Biochemist: The target is a type II toxin-antitoxin system VapC family toxin from Rhodobacterales.

Target sequence: MIVVFDTSVLIFLFEKEANGPQDPETGEPLPLCYERVNHLVKELQDTKAKVIIPAPVLAELLLKAGDATQEWLQIIDKTSHITVAPFDMIAALEHSVRMRERGKLAGRDKRNAKFDEQIIAIAAVNRAEVIYSSDGDIKRGAGEGIRVVDLHDMDLPPEAKQGFLFPD

Starting minibinder: QIDFSNFTKEDFKSFFKELKNEFVSLYLKYLDNDDDDDDEEEEEFFDIADKYKEQAQEALEYYRKKFLQ

Structure prediction before any mutation:
């Protein structure tokens, strides 16, 4: 199994106290995002799944890391089932075809689509089955071609589940 | 159109090098082009990209079957 993480999910591997995206069902920030992402990474390791970080996602992540850049890179390096995938010529060919299929875009929408479609193109050429993302633009760009799993659909670790006596 | 069946490893290396040399400069022009250029130039780029993607996919398929199992 091959999966891709985008920045909207990957950030929670490093930011324990960051607030989650707004949960559309409750209106509140999604709780326990750090725990959800770390649980997922452990499950993917246990099942020997390959986790791909697209190079553009790594670049965006490290801009957010600032002075923590070396620390965050060391965490990624220590996680043996995580690899960084480049935006190479094959990905650029895929990206070009995908941009044509998006149709006519202009200005900021075109620049945003170019970035999002680079992530999706890397996922496609690496035969990823899932993109983990809470970004609506990634969901829209991937369409029916690659399954996108949102952060709020990711499981809690077992010990965190015991705090919910009446899940519904 | 391209018959890869008799390509050596060196033939594939040369093929991908030539494809990269032709495509990368066109792709970089596309990336740098925001909204001021006409749609005809962009469609020409996309036609070339479609063709090169098909050729690259076919070449990779032959390479994998012949040299990687």
């Amino acid at each position: 199994m091959i999966v891709v993480f985008d920045t909207s999910v990957l950030i929670f591997l490093f930011e324990k106290e960051a607030n989650g995206p707004q949960d559309p069902e409750t209106g509140e920030p999604l709780p326990l995002c750090y725990e959800r992402v770390n649980h997922l990474v452990k499950e993917l390791q246990d099942t020997k799944a390959k986790v791909i970080i697209p190079a553009p996602v790594l670049a965006e992540l490290l801009l957010k890391a600032g002075d923590a850049t070396q620390e965050w890179l060391q965490i990624i390096d220590k996680t043996s089932h995580i690899t960084v995938a480049p935006f190479d010529m094959i990905a650029a060919l895929e990206h070009s075809v995908r941009m044509r299929e998006r149709g006519k875009l202009a200005g900021r929408d075109k620049r945003n689509a170019k970035f999002d479609e680079q992530i999706i193109a890397i996922a496609a050429v690496n035969r990823a089955e899932v993109i983990y993302s809470s970004d609506g633009d990634i969901k829209r760009g991937a369409g029916e071609g690659i399954r996108v799993v949102d952060l709020h659909d990711m499981d809690l670790p077992p010990e965190a589940k015991q705090g919910f006596l009446f899940p519904d | 159109q391209i018959d890869f069946s008799n390509f050596t490893k060196e033939d594939f290396k040369s093929f991908f090098k030539e494809l990269k040399n032709e495509f990368v400069s066109l792709y970089l022009k596309y990336l740098d082009n925001d909204d001021d250029d006409d749609d005809e130039e962009e469609e020409e780029f996309f036609d070339i990209a479609d063709k090169y993607k098909e050729q690259a996919q076919e070449a990779l398929e032959y390479y994998r079957k012949k040299f990687l199992q």

Structural biologist: Every structure and every effect on binding here is a computational prediction, not a measurement.

Biochemist: What does F to L at position 46 of the binder do?

Structural biologist: Predicted affinity decreases sharply. F46, in the second helix, lies against the target's S96, M99 and R100. The leucine candidate cannot be placed reliably on the target, perhaps because it covers less of that surface.

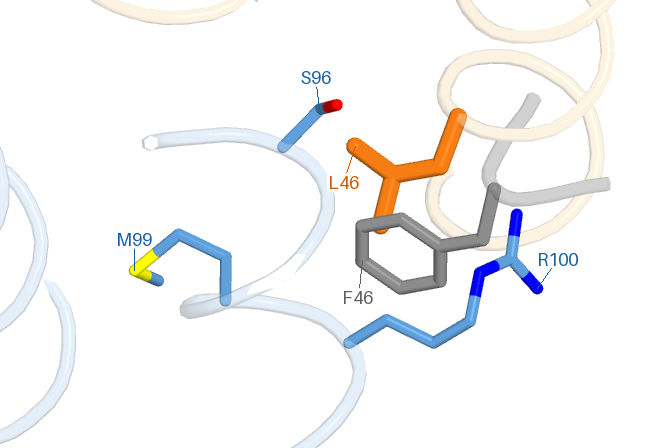
F to L at position 46, with the old side chain gray, the new one orange, and target residues S96, M99 and R100 blue. Each close-up shows one of several predicted models, with close polar atoms joined by dashes; the text counts only contacts that most of the models share.

Biochemist: And F to W at position 23?

Structural biologist: It is a much poorer predicted binder. F23, in the first helix, rests on the target's A92 and L93. Tryptophan yields no trustworthy complex, so its larger ring may not fit.

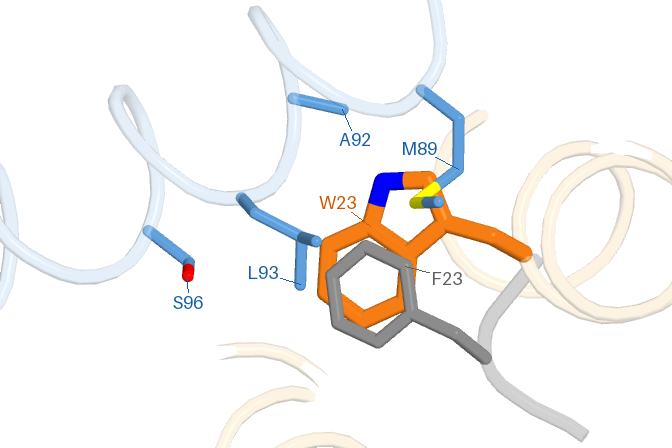
F to W at position 23, near target A92 and L93.

Biochemist: What about K to R at position 20, E to D at 43 and K to R at 53?

Structural biologist: That comes out far behind in the prediction. Originally K20 touches the target's M89, E43 pairs with its R100, and K53 lies along its L93 and V97 while pairing with E94. Every charge is preserved, yet the binding mode becomes uncertain, suggesting that length or shape matters somewhere among these.

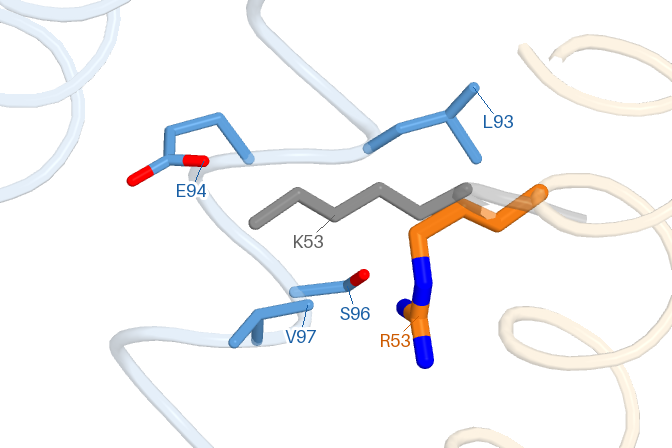
K to R at position 53, near target L93, E94 and V97.

Biochemist: Y to T at position 27?

Structural biologist: Predicted affinity decreases greatly. Y27 nestles against the target's F87, A92 and H95 and hydrogen bonds to that histidine. Threonine is probably too short to span this patch, though its contacts are unresolved.

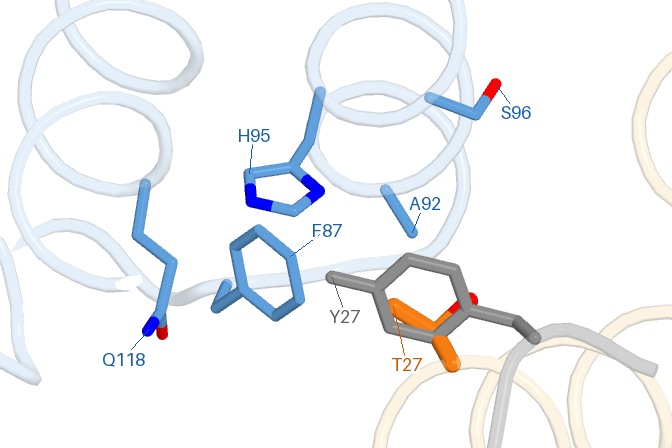
Y to T at position 27, near target F87, A92 and H95.

Biochemist: Y to L at position 30, F to W at 45 and D to R at 47?

Structural biologist: This is a far poorer predicted binder. Y30 normally meets the target's M99 and K114, F45 its S96, and D47 its R100. Arginine might repel R100, but without a dependable structure or separate substitutions, the cause stays open.

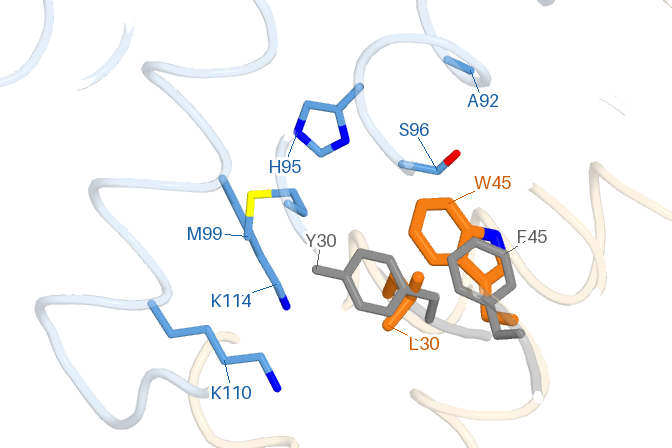
Y to L at position 30 and F to W at 45, near target S96, M99 and K114.

Biochemist: F to M at position 23, D to E at 47 and Y to F at 52?

Structural biologist: It falls far behind in the prediction, with no settled placement. Y52 only grazes the target's L93, so losing the binder's F23 ring or disturbing its D47 salt bridge seems the likelier cause.

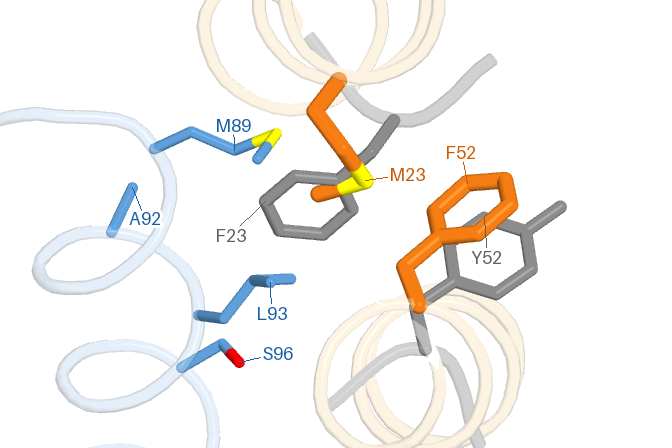
F to M at position 23 and Y to F at 52, near target A92 and L93.

Biochemist: L to S at position 31, A to N at 49 and A to F at 56?

Structural biologist: Predicted affinity decreases steeply. L31 makes a backbone hydrogen bond to the target's K114, while both alanines skim its L93. Larger replacements could crowd that surface, but the modelled complex is too uncertain to tell.

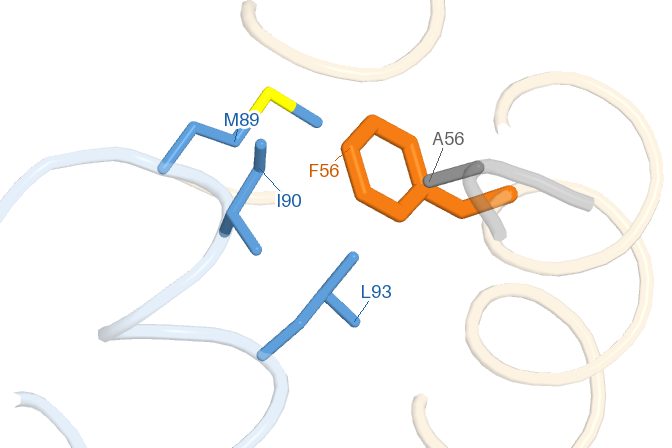
A to F at position 56, near target I90 and L93.

Biochemist: E to R at position 42, F to E at 46 and D to M at 47?

Structural biologist: The candidate is a much poorer predicted binder, with no clear docking arrangement. It removes the F46 ring and the acids that pair with the target's K110 and R100. Any of these losses could contribute.

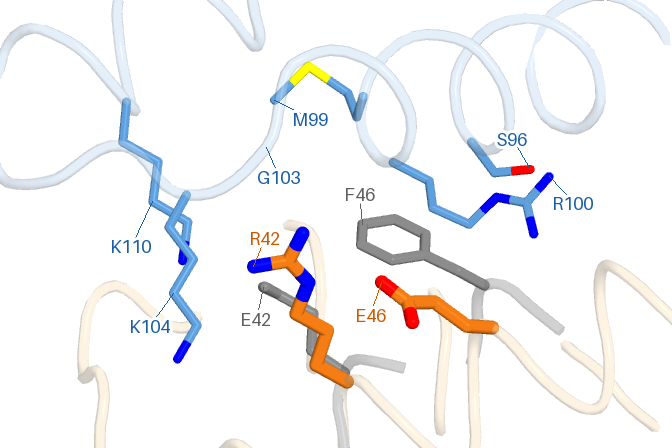
F to E at position 46 and E to R at 42, near target M99, R100 and K110.

Biochemist: D to Y at position 39, F to N at 46 and A to L at 56?

Structural biologist: That lands far behind in the prediction. The binder gives up both the acid that pairs with the target's K104 and its own F46 ring, while adding bulk near target L93. No reliable structure separates these effects.

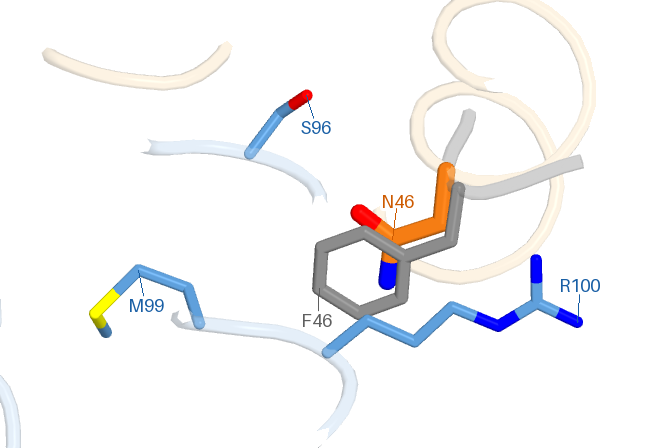
F to N at position 46, near target S96, M99 and R100.

Biochemist: Y to W at position 30?

Structural biologist: Predicted affinity increases greatly, making this the best design so far. Tryptophan keeps tyrosine's contacts with the target's M99 and K114, including the backbone hydrogen bond, and also reaches H95. The broader ring probably covers this patch more fully. The binder's F46 also gains a backbone hydrogen bond to target R100.

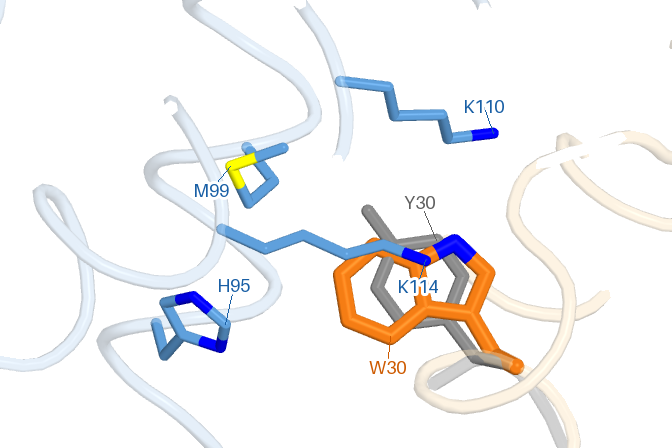
Y to W at position 30, near target H95, M99 and K114.

Biochemist: Keeping W30, what about F to Y at position 16, F to L at 23 and E to I at 43?

Structural biologist: It is a far poorer predicted binder, and its placement is unclear. F16 only brushes the target's M89, so I suspect the loss of the F23 ring or of E43's salt bridge to target R100.

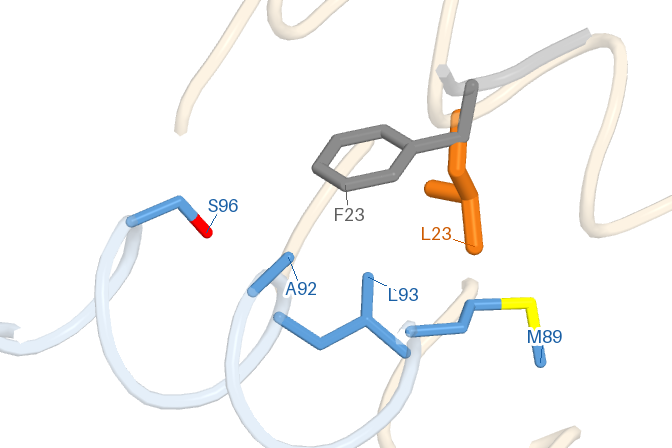
F to L at position 23, near target A92 and L93.

Biochemist: L to F at position 31, D to E at 50 and A to V at 56?

Structural biologist: This comes out ahead in the prediction, and all three carry forward. Where leucine meets only the target's K114, F31 adds H95 and Q118. E50 keeps the salt bridge to target R100 and now lies against it, while V56 settles onto target L93. The binder's F46 loses its backbone hydrogen bond. Fuller packing plausibly explains the gain, though no single substitution can be credited.

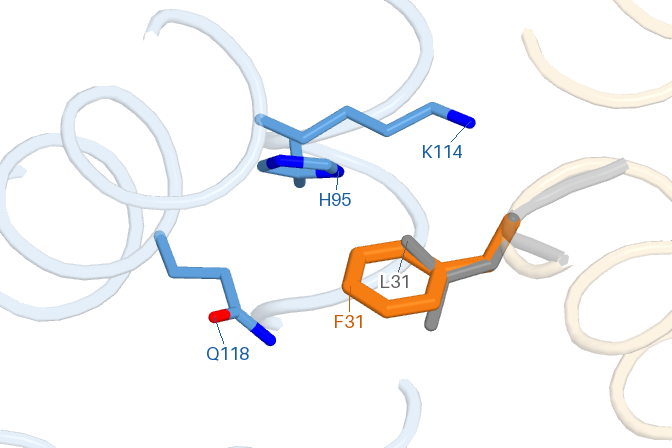
L to F at position 31, near target H95, K114 and Q118.

Biochemist: D to H at position 34, D to Y at 35 and E to Y at 42?

Structural biologist: Predicted affinity decreases. In the binder's loop, H34 loses aspartate's links to the target's G107 and K114 and scarcely reaches R111. Y42 loses salt bridges to target K104 and K110, and several packing contacts elsewhere disappear. Y35 gains a backbone hydrogen bond to target K110 and E50 reaches target V97, apparently too little compensation.

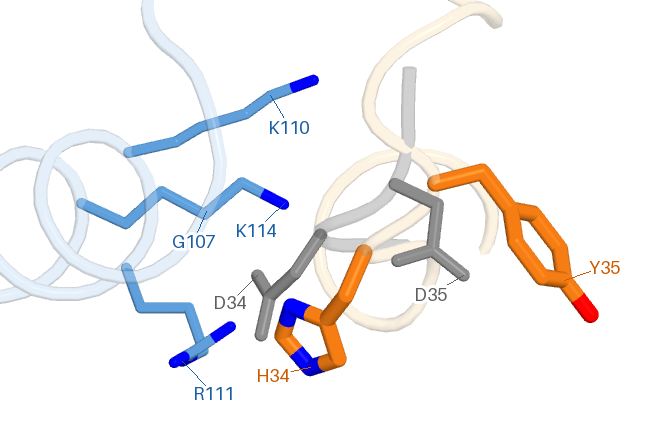
D to H at position 34 and D to Y at 35, near target G107, K110, R111 and K114.

Biochemist: D to E at position 39?

Structural biologist: Predicted affinity is about unchanged, so D39 stays. Either acid pairs with the target's K104. Glutamate adds packing there, perhaps offset by contacts lost at the binder's D34 and E42.

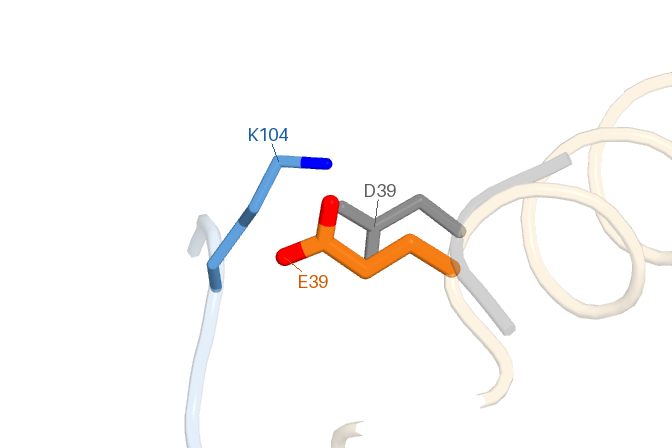
D to E at position 39, near target K104.

Biochemist: R to Q at position 64?

Structural biologist: It comes out about level in the prediction and is not kept. Neither residue touches the target steadily. The binder's D34 and E42 lose links to target G107 and K104 respectively, at no evident cost.

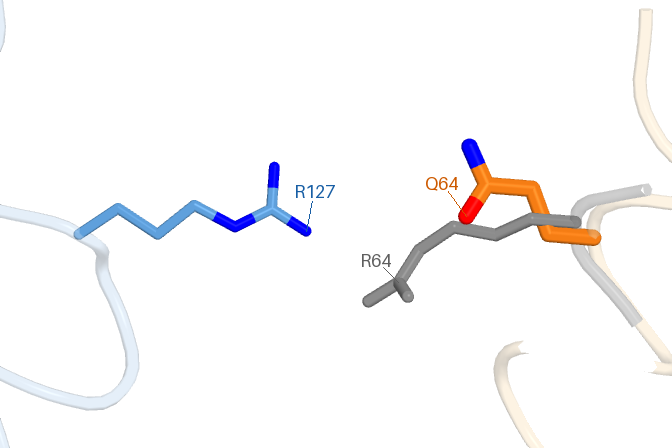
R to Q at position 64, with target R127.

Biochemist: Y to F at position 27, D to P at 34 and E to Q at 43?

Structural biologist: It is a comparable predicted binder, so the best design so far stands. F27 keeps the ring contacts without the hydrogen bond to target H95. P34 loses aspartate's contacts, and Q43 trades the salt bridge to target R100 for a hydrogen bond.

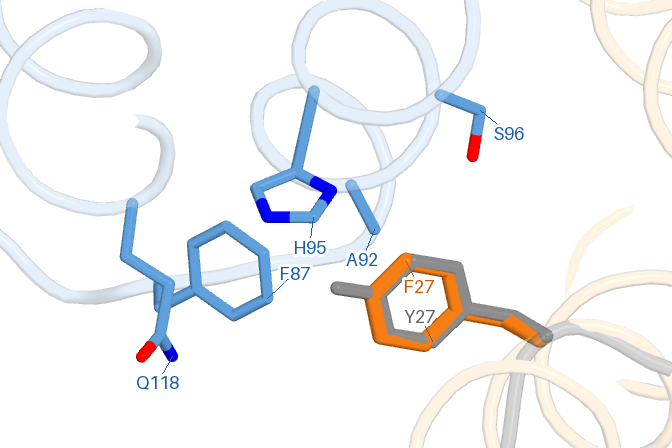
Y to F at position 27, near target F87, A92 and H95.

Biochemist: And Y to F at position 27 and D to P at 34, with E to K at 43?

Structural biologist: Predicted affinity again holds about steady, and nothing carries forward. F27 and P34 behave as before, while K43 puts a positive charge beside the target's R100. That tolerance suggests this salt bridge is dispensable here, possibly because the binder's D47 and E50 also serve that arginine.

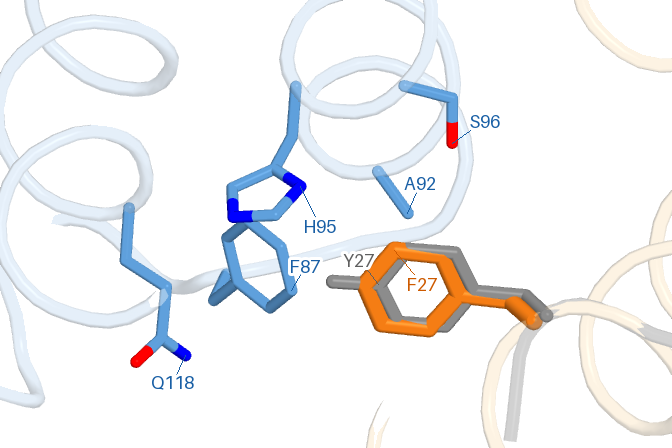
Y to F at position 27, with target F87, A92 and H95.

Biochemist: V to M at position 24, Y to F at 27 and R to E at 64?

Structural biologist: This is a better predicted binder, and all three are kept. Valine has no steady target contact, whereas the longer M24 reaches the target's M89 and A92. F27 keeps its packing without the hydrogen bond, E64 stays out of contact, and D34 loses its backbone bond to target G107. Methionine's added nonpolar contact is a plausible cause, though it is not isolated.

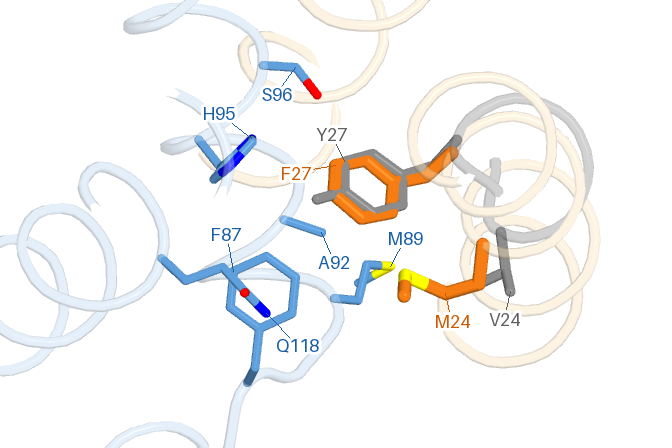
Y to F at position 27 and V to M at 24, near target F87, M89, A92 and H95.

Biochemist: Which design is best overall?

Structural biologist: That candidate, which is far ahead of the start in the prediction. It carries M24, F27, W30, F31, E50, V56 and E64.

Final sequence: QIDFSNFTKEDFKSFFKELKNEFMSLFLKWFDNDDDDDDEEEEEFFDIAEKYKEQVQEALEYYEKKFLQ

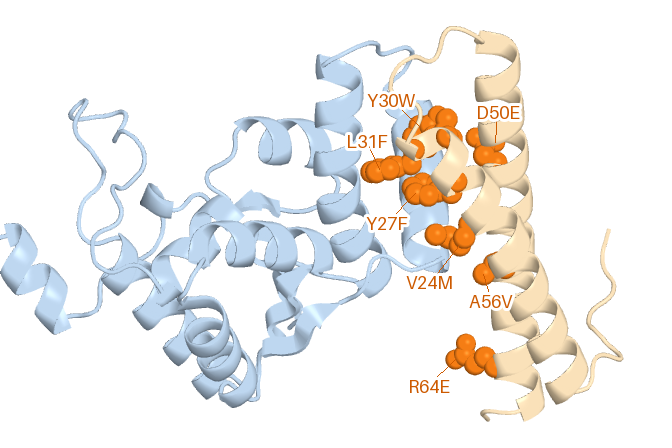
The final complex, with the target pale blue, the binder pale orange, and side chains differing from the start as orange spheres.

Biochemist: What does this target want from a binder?

Structural biologist: The predictions favor broad aromatic coverage: binder F23 on target A92 and L93, F or Y at 27 on target F87, A92 and H95, W30 and F31 around target H95 and K114, and F46 across target S96, M99 and R100. Nonpolar M24 and V56 appear to extend that binder surface.

They also favor acids around it, with binder positions 39 and 42 facing the target's lysines and 47 and 50 facing its R100. The hydroxyl at binder position 27 and the acid at 43 look optional. Avoid shrinking the aromatic side chains at 27 or 46, replacing F23 with something larger or nonaromatic, or stripping several acids from the loop and the start of the second helix together.